# Antibody Fv variants against a META domain-containing protein

Target, a META domain-containing protein from Alphaproteobacteria: MQEGEWKVVSLGGQNVVTGSPATLLFSEDGQVSGNASCNRLVASYTVRGSEISITPGGTTMMMCPPELMEQEQKMMGLLQAVDTYRIDESGALVLGREAGKQIIARR

Starting Fv, with each chain numbered sequentially: VH: EVQLVESGPSLVKPSQTLSLTCSVTGDSVTSYYWNWIRKFPGNKLEFMGYIMLNGYTYYKPSLKSRISITRDTSKNQYFLQLNSVTAEDTATYYCARIEHKKEGGTTYGKYWGQGTSVTVSS VL: DIQMTQTTSSLSASLGDGITISCRASQDISNYVNWYQQKPDGTVKLLIYYASRLQSGVPSRFSGSGSGTDYSLTISNLEQEDIATYFCQQSDLSPLTFGGGTKLEIK

Predicted starting complex, target first:
């Protein structure tokens, strides 16, 4: 999970918009950073086994086209809500248990 | 010239909802970040949240469970609702427009209302 | 949240003097700091944005400086109309946060 940048491909069971810049990077010091679809995000996280808790720290205040702003709101809501993580058979990062409330990202 | 004017009650009882209106002249409320900011007794300022171009809202996390910011584009107004108020919500409330300058990537509050004083007391 | 600290809560000075108000951020904010003047009647006016850029219509006796975590507002040749409370505010990451304010009195 902590090795390299994850490109977000799906949010809540829906593919990200074409050309989406959304990314996540998990550091060993308990921080997650990246692009929340428009704005730079910072957050903290903790992991215990397969359990994860992400606490948002903030975003910048840029303005992007509406579909990226809507995607960002969804992504930030999901990040705060996810409670598990796993790496699936294809090598994808899957955050969250419920298919309609997951974040899926790839390297 | 852009002007913002706050209006609403000056006294609200605990557990009720505080409702404030910001009336905007000289620009459309659909153009920028439209904010609510409050100043407590003792001069502490707190950013509360904003509404922007496509109706997207952001709320300070500590207020998220009880705040709502909405707009009425036909009247060029935006609104604050703060539920379940207590004496700790006693403050002067400001509406403000925050601009984003693409060059340099910075945001700042260029236009502020005069502020409206709200007391929460039984 | 990024904490903004103005250690001086009040200041007295004479007409014609120069003063400097300091503001410290809890982390590097890359010059994303603004300065506001709040007059006794409650009206608020932007003075300085992006650490050092003077807002249009603000007298040149106001200036801003600093970098990293340490920022300052300087007012030269104080005039009676400068009686106000001065706030710094970071605009790097949401939520936007303000310093505690510095009240300026003219003796």
């Amino acid at each position: 999970m902590q090795e390299g940048e994850w490109k977000v491909v799906s949010l809540g069971g829906q593919n990200v918009v074409t050309g989406s810049p959304a990314t996540l990077l998990f550091s060993e010091d308990g921080q997650v950073s990246g692009n929340a679809s428009c704005n730079r995000l910072v957050a903290s996280y903790t992991v215990r086994g397969s359990e994860i808790s992400i606490t948002p720290g903030g975003t910048t205040m840029m303005m992007c086209p509406p579909e990226l702003m809507e995607q960002e709101q969804k992504m930030m809501g999901l990040l705060q809500a996810v409670d598990t993580y796993r790496i699936d058979e294809s090598g994808a990062l899957v955050l969250g248990r419920e298919a309609g409330k997951q974040i899926i990202a790839r390297r | 010239e852009v002007q913002l004017v706050e209006s609403g009650p000056s006294l609200v009882k605990p557990s009720q909802t505080l409702s404030l209106t910001c009336s905007v002249t000289g620009d459309s409320v659909t153009s920028y970040y439209w904010n609510w900011i409050r100043k407590f007794p003792g001069n502490k300022l707190e950013f509360m949240g904003y509404i922007m171009l496509n109706g997207y809202t952001y709320y300070k996390p500590s207020l998220k469970s009880r705040i709502s910011i909405t707009r009425d584009t036909s009247k060029n107004q935006y609104f604050l609702q703060l539920n379940s108020v207590t004496a700790e919500d006693t403050a002067t409330y400001y509406c403000a427009r925050i601009e984003h300058k693409k060059e340099g990537g910075t945001t700042y509050g260029k236009y502020w209302g005069q502020g409206t004083s709200v007391t929460v007391s039984s | 949240d990024i904490q903004m600290t103005q250690t001086t809560s009040s200041l007295s000075a004479s007409l014609g003097d120069g003063i400097t108000i300091s503001c410290r951020a809890s982390q590097d904010i890359s010059n994303y700091v603004n300065w506001y003047q709040q007059k006794p009647d409650g009206t608020v006016k932007l003075l300085i944005y992006y650490a050092s850029r003077l807002q249009s219509g603000v007298p040149s006796r106001f200036s801003g400086s600093g970098s990293g975590t340490d920022y300052s507002l300087t007012i030269s040749n104080l005039e009676q109309e400068d009686i106000a409370t001065y706030f710094c505010q970071q605009s790097d990451l949401s939520p936007l946060t303000f310093g505690g304010g510095t009240k300026l009195e003219i003796k």

All structures, and all judgments of whether binding rose, fell or held steady, were computed rather than measured.

## CDR-H2 and the side chains around target M61

The heavy-chain N54K variant was predicted to bind the target about as well as the starting design. In CDR-H2, the asparagine had only grazed target P66 and M69, whereas the longer, positively charged lysine lay against target E70 and formed a salt bridge with it. Heavy-chain L53 also picked up target M69, and light-chain L93 picked up target V42. A salt bridge can cost about as much in lost hydration and side-chain freedom as it returns, which may explain the tie. The starting design remained the running best.

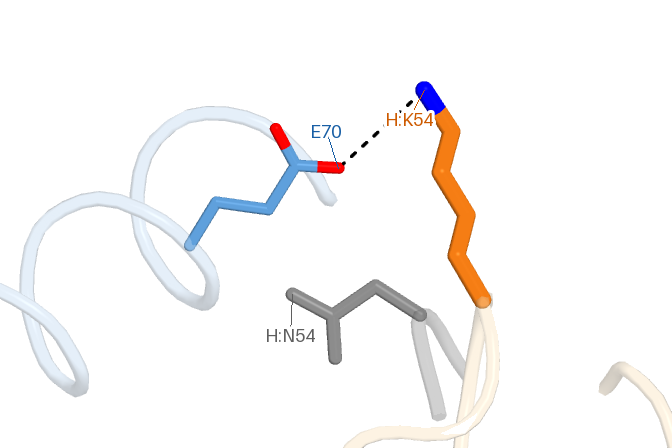
Heavy-chain N54K beside target E70, with the old binder laid onto the new pose, the old side chain in gray, the new one in orange and the target in blue. These views use one predicted model apiece and draw its polar contacts as dashes; the text counts only contacts that most of the models share.

Once light-chain L96Y was introduced, the Fv became a weaker binder in the prediction. The CDR-L3 leucine had rested against target M61, and with tyrosine in its place the complex could not be modelled reliably. There were therefore no new contacts to inspect, although a rigid ring with a polar tip may have been too large for the space beside the methionine. L96 was kept.

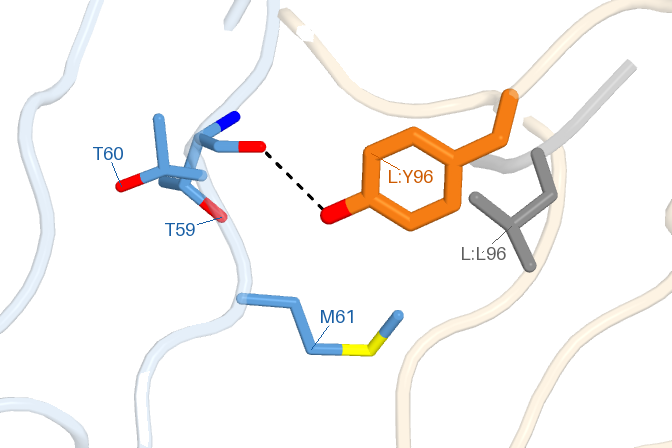
Light-chain L96Y with target T59, T60 and M61.

The variant combining heavy-chain Y33L with light-chain L93V looked, computationally, like a worse binder than the running best. Heavy-chain Y33, in CDR-H1, had packed against target M61 and M63 and hydrogen-bonded to the backbone of target M62, while light-chain L93 had covered target T59 and T60. No dependable pose emerged for the variant. Leucine lacks the tyrosine's ring and hydroxyl, and valine has less reach than leucine, so either substitution, or both, could have caused the loss. Neither was carried forward.

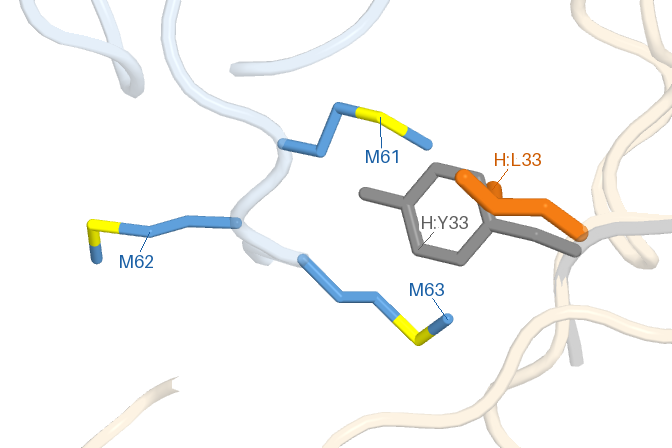
Heavy-chain Y33L with target M61, M62 and M63, the variant laid onto the earlier design's pose.

Heavy-chain Y50F was set against the running best, and the predicted advantage went to the running best. This CDR-H2 tyrosine had been another of the side chains touching target M61. Phenylalanine preserved the ring and removed only the hydroxyl, yet the placement of the Fv became uncertain. The hydroxyl had shown no hydrogen bond to the target, so the contacts did not explain the result. Y50 stayed.

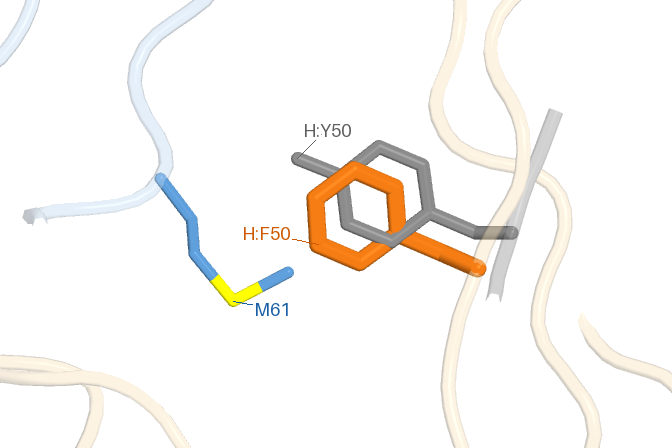
Heavy-chain Y50F next to target M61.

## CDR-L3 at target T59 and R40

The computed effect of light-chain S94T on binding was strongly favorable. The serine had been tied to target T59 by hydrogen bonds, including a direct pairing of their backbones. Threonine preserved these bonds and also packed against target M61. Its extra methyl group plausibly added nonpolar contact without sacrificing the hydroxyl, and its branched shape may have steadied the extended backbone alongside the target strand. The S94T variant became the running best.

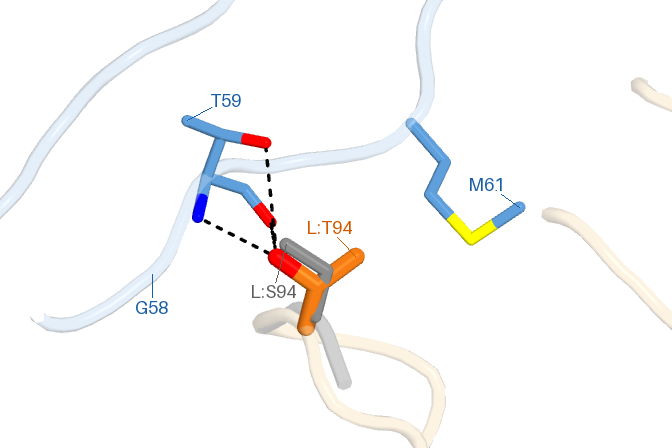
Light-chain S94T with target G58, T59 and M61.

The light-chain D92N variant was expected to bind about as well as the running best. The aspartate's salt bridge with target R40 gave way to a hydrogen bond from the neutral asparagine, and heavy-chain L53 lost touch with target M63. A polar partner for the arginine seemed to be enough here, with or without a negative charge. D92 was retained.

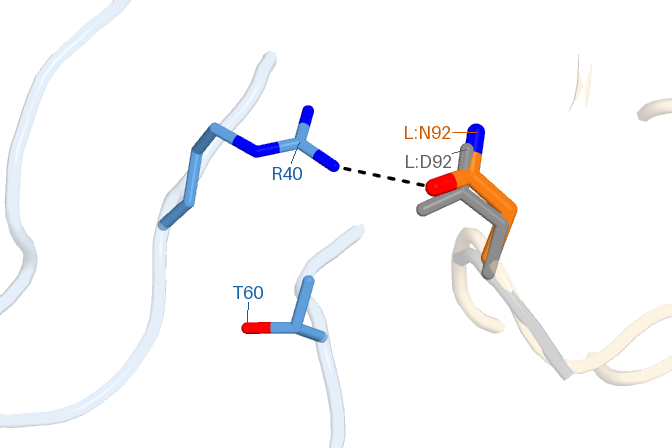
Light-chain D92N with target R40 and T60.

## The heavy-chain loops along the target's helix and methionine-rich loop

With heavy-chain M52K in place, the Fv was modelled as a tighter binder. The CDR-H2 methionine had lain against target M63 and M69. Lysine kept the M69 contact and added a salt bridge to E72 on the target helix. Nearby, heavy-chain Y32, Y33 and L53 gained packing against target M63, M62 and M69, respectively, although Y33 lost a hydrogen bond to the backbone of target M61. Lysine, with its nonpolar stem and charged tip, suits a spot where a methionine adjoins a glutamate, but the gain could also have come from the resettling of its neighbors. M52K joined the running best.

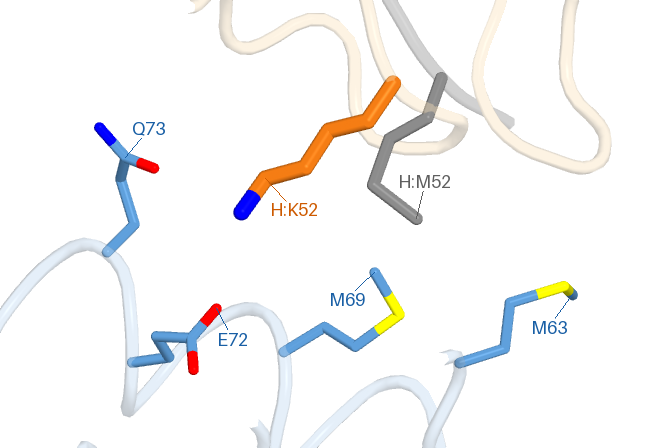
Heavy-chain M52K with target M63, M69, E72 and Q73.

In the prediction, the heavy-chain L53Y variant looked like a poorer binder than the running best. The leucine had touched target M69, and the tyrosine reached both M69 and M63. This wider contact did not account for the decline, though an unmet need for hydrogen bonding at the hydroxyl was one possibility. The substitution was dropped.

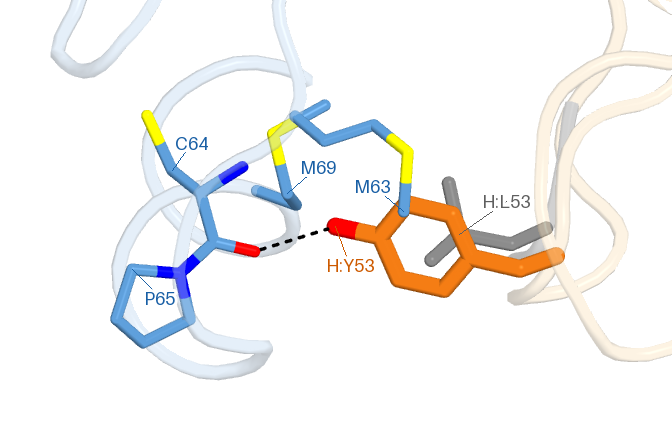
Heavy-chain L53Y with target M63, C64, P65 and M69.

Heavy-chain G105R against the running best came out as a tie in predicted binding. The CDR-H3 glycine had made only glancing contact with target M62. Arginine stretched across target T60 and M62, but also brought its positive charge close to target R40. Heavy-chain Y33 traded its packing against target M62 for M69, and heavy-chain Y32 came away from target M63. Repulsion and lost contacts may have cancelled the added packing, and the running best kept G105.

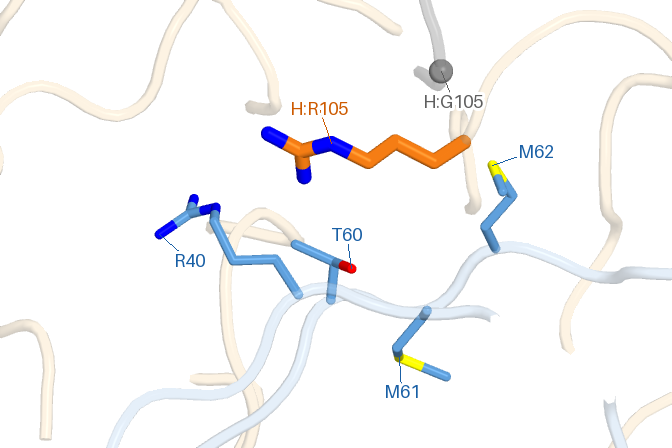
Heavy-chain G105R with target R40, T60, M61 and M62.

The modelled effect of heavy-chain K52S on binding was neutral. The short serine gave up both the packing against target M69 and the salt bridge with target E72, and found no lasting contact of its own. This suggested that the earlier gain from M52K owed less to the salt bridge than to the removal of a methionine that fitted poorly. K52 remained in the running best.

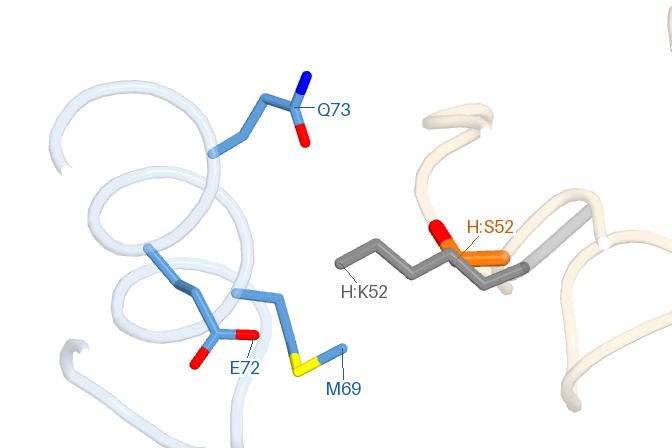
Heavy-chain K52S with target M69, E72 and Q73.

## Both chains around target T59 to M63

The heavy-chain I98L variant bound the target about equally well, according to the computation. Both isoleucine and leucine at this CDR-H3 position sat against target M61, and in the variant heavy-chain T107 gained a hydrogen bond to that residue's backbone. The two side chains have the same size and similar hydrophobicity, and the site appeared indifferent to where they branch. I98 was left in place.

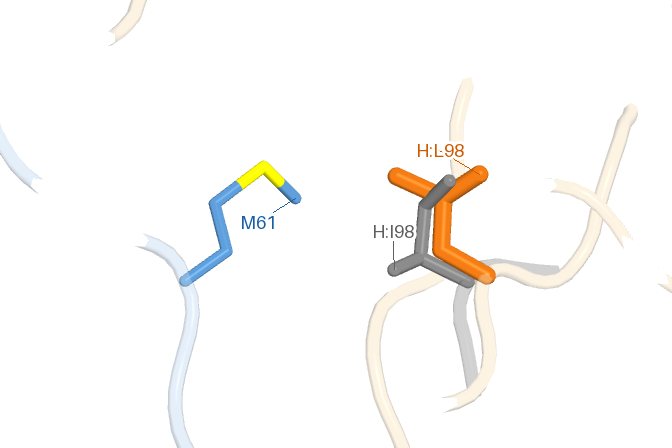
Heavy-chain I98L next to target M61.

Once light-chain L96R was introduced, the Fv became a weaker predicted binder. Arginine still touched target M61, as leucine had, but heavy-chain contacts suffered: Y32 lost its packing against target M63, Y33 its packing against target M62, and K52 its salt bridge with target E72. Taken with L96Y, this suggested that the space beside M61 did not readily accept a side chain larger and more polar than leucine. The variant was set aside.

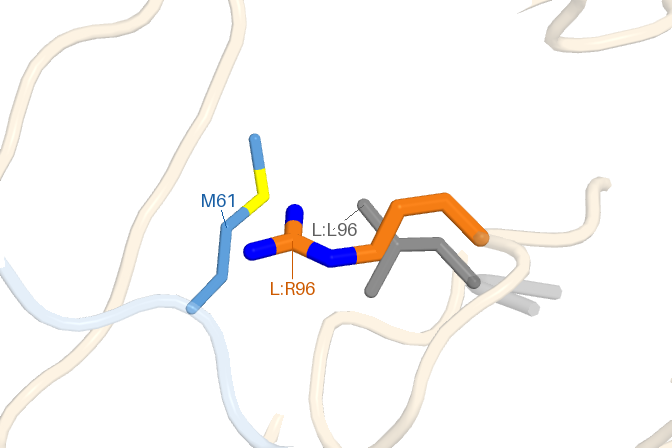
Light-chain L96R next to target M61.

As modelled, the heavy-chain L53V variant looked like neither a better nor a worse binder than the running best. Valine touched target M63 as well as the M69 that leucine had contacted. Tyrosine had reached the same residues and fared worse, so the size or polarity of the side chain probably mattered more than which methionines it met. The running best was unchanged.

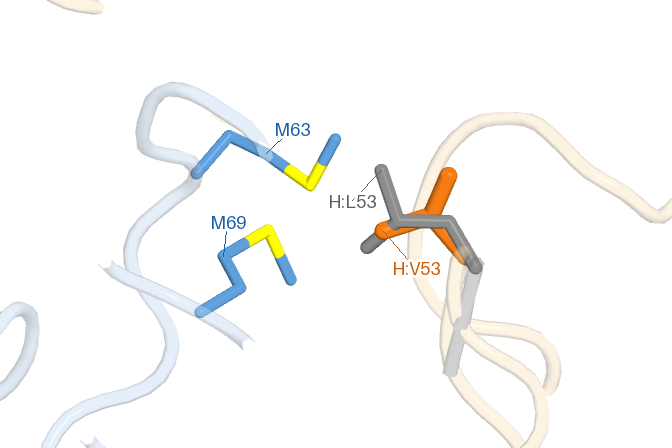
Heavy-chain L53V with target M63 and M69.

Between light-chain T94P and the running best, the predicted advantage lay with the running best by a wide margin. Proline still leaned on target T59, but the threonine's hydrogen bonds to that residue's backbone and its packing against target M61 were gone. The Fv also shifted on the target. Heavy-chain H100 formed backbone hydrogen bonds with target M61 and M63, while heavy-chain Y33, H100 and T107 lost packing against target M62, M63 and M61, respectively. Proline has neither a backbone NH nor a hydroxyl, so it probably removed an anchor that the new bonds could not replace. T94 was kept.

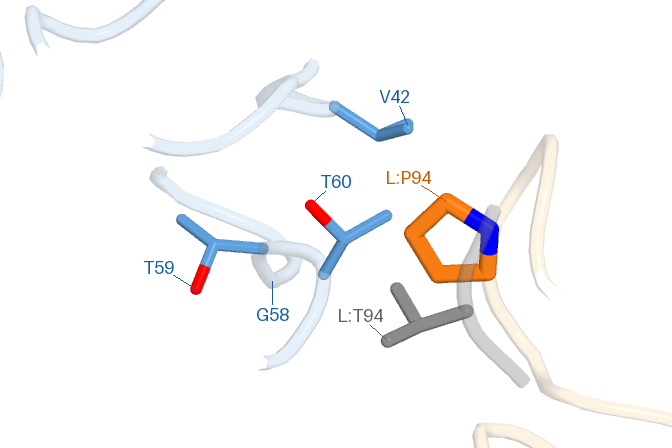
Light-chain T94P with target V42, G58, T59 and T60, the old binder laid onto the new pose.

## CDR-H2 around target E70

The effect of heavy-chain L53F/N54K on binding was predicted to be favorable. Where leucine had touched only target M69, phenylalanine spread over P66, M69 and E70. The asparagine had merely brushed target M69 and E70, whereas lysine lay along E70 and formed a salt bridge with it. A flat nonpolar ring beside a positive charge plausibly matched this partly greasy, partly acidic face of the helix. N54K alone had been neutral in the starting design, but the background had since changed and L53F was never tested alone, so the gain could be assigned only to the pair. Both substitutions entered the running best.

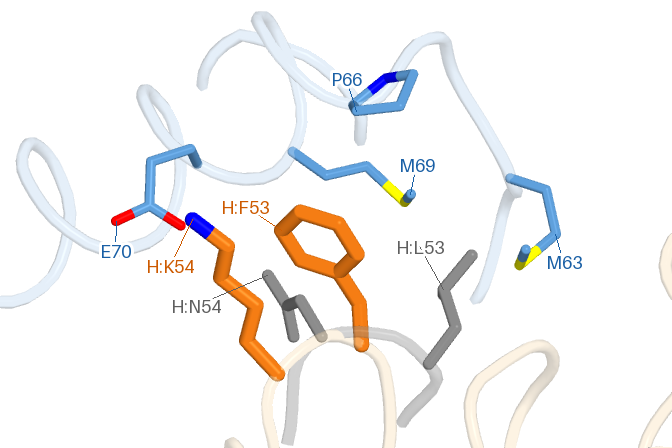
Heavy-chain L53F/N54K with target M63, P66, M69 and E70.

The heavy-chain Y56L variant was computed to bind the target less well. The tyrosine had packed against target E70 and Q73 and hydrogen-bonded to E70. Leucine held on to Q73 alone, and the hydrogen bond between heavy-chain Y33 and target N39 also disappeared. This polar stretch of helix seemed to suit the tyrosine's reach and hydroxyl, neither of which leucine could supply. Y56 was retained.

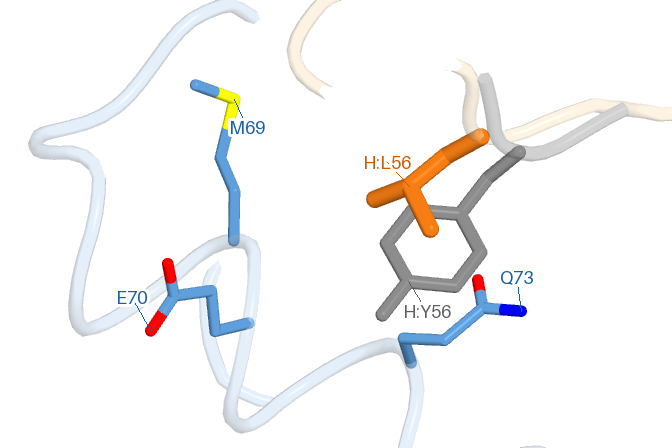
Heavy-chain Y56L with target M69, E70 and Q73.

## CDR-H1 beside target M63

After heavy-chain Y32G was introduced, the Fv became a tighter binder in the prediction. By this stage the tyrosine only skimmed target M63, and glycine did the same. The differences appeared in CDR-H3, where heavy-chain H100 gained packing against target T60 and M61 and a backbone-to-backbone hydrogen bond with M61, while heavy-chain I98 and T107 lost their packing against M61. The benefit was therefore probably indirect, with the missing ring or the more flexible backbone allowing CDR-H3 to settle differently. Y32G was carried forward.

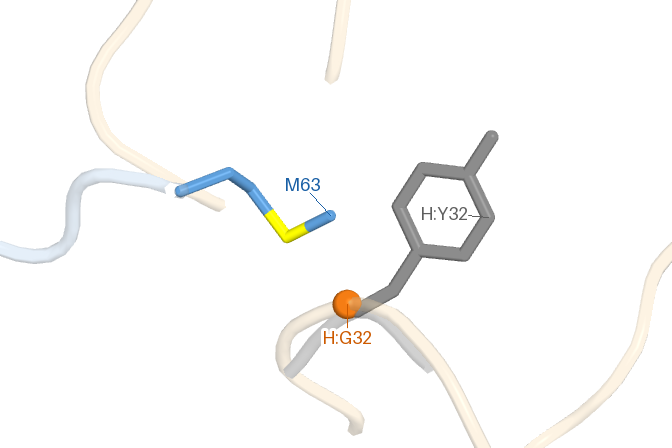
Heavy-chain Y32G next to target M63.

## The interface as a whole

The best design overall combined heavy-chain Y32G/M52K/L53F/N54K with light-chain S94T. It was predicted to bind far better than the starting Fv, and its interface was modelled with confidence.

Final sequence: VH: EVQLVESGPSLVKPSQTLSLTCSVTGDSVTSGYWNWIRKFPGNKLEFMGYIKFKGYTYYKPSLKSRISITRDTSKNQYFLQLNSVTAEDTATYYCARIEHKKEGGTTYGKYWGQGTSVTVSS VL: DIQMTQTTSSLSASLGDGITISCRASQDISNYVNWYQQKPDGTVKLLIYYASRLQSGVPSRFSGSGSGTDYSLTISNLEQEDIATYFCQQSDLTPLTFGGGTKLEIK

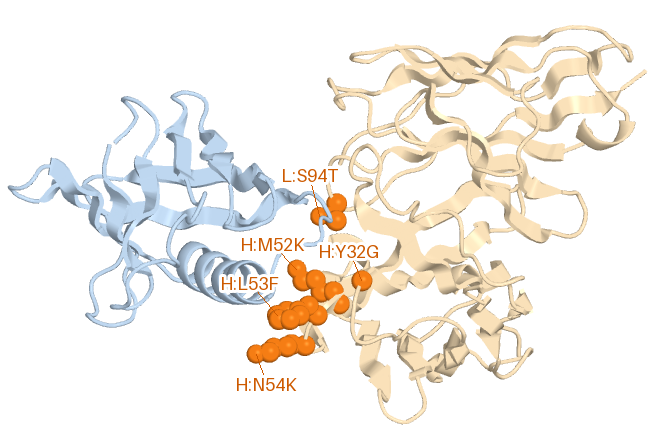
The whole final complex, with the target in pale blue, the binder in pale orange and the side chains that differ from the start as orange spheres.

The predictions favored a binder that surrounded the target's methionine-rich loop, especially M61, with aromatic and aliphatic side chains. Heavy-chain Y33, Y50 and H100 and light-chain T94 and L96 filled that role, with heavy-chain K102 resting against target M62. The strongest preference was at light-chain position 94, where threonine both hydrogen-bonded to target T59 and reached M61. Beside it, light-chain L93 covered target V42 and T59, and either aspartate or asparagine at light-chain position 92 served as a partner for target R40.

Along the target helix, the favored arrangement was heavy-chain F53 and K54 together, with tyrosine at heavy-chain position 56 facing target E70 and Q73. Heavy-chain position 52 did about equally well with lysine or serine, and heavy-chain position 32 did better with glycine than with tyrosine.

The predictions argued most strongly against proline at light-chain position 94. They also disfavored tyrosine or arginine at light-chain position 96, and heavy-chain Y33L combined with light-chain L93V. In CDR-H2, the choices to avoid were phenylalanine at position 50, methionine at 52, tyrosine at 53 and leucine at 56.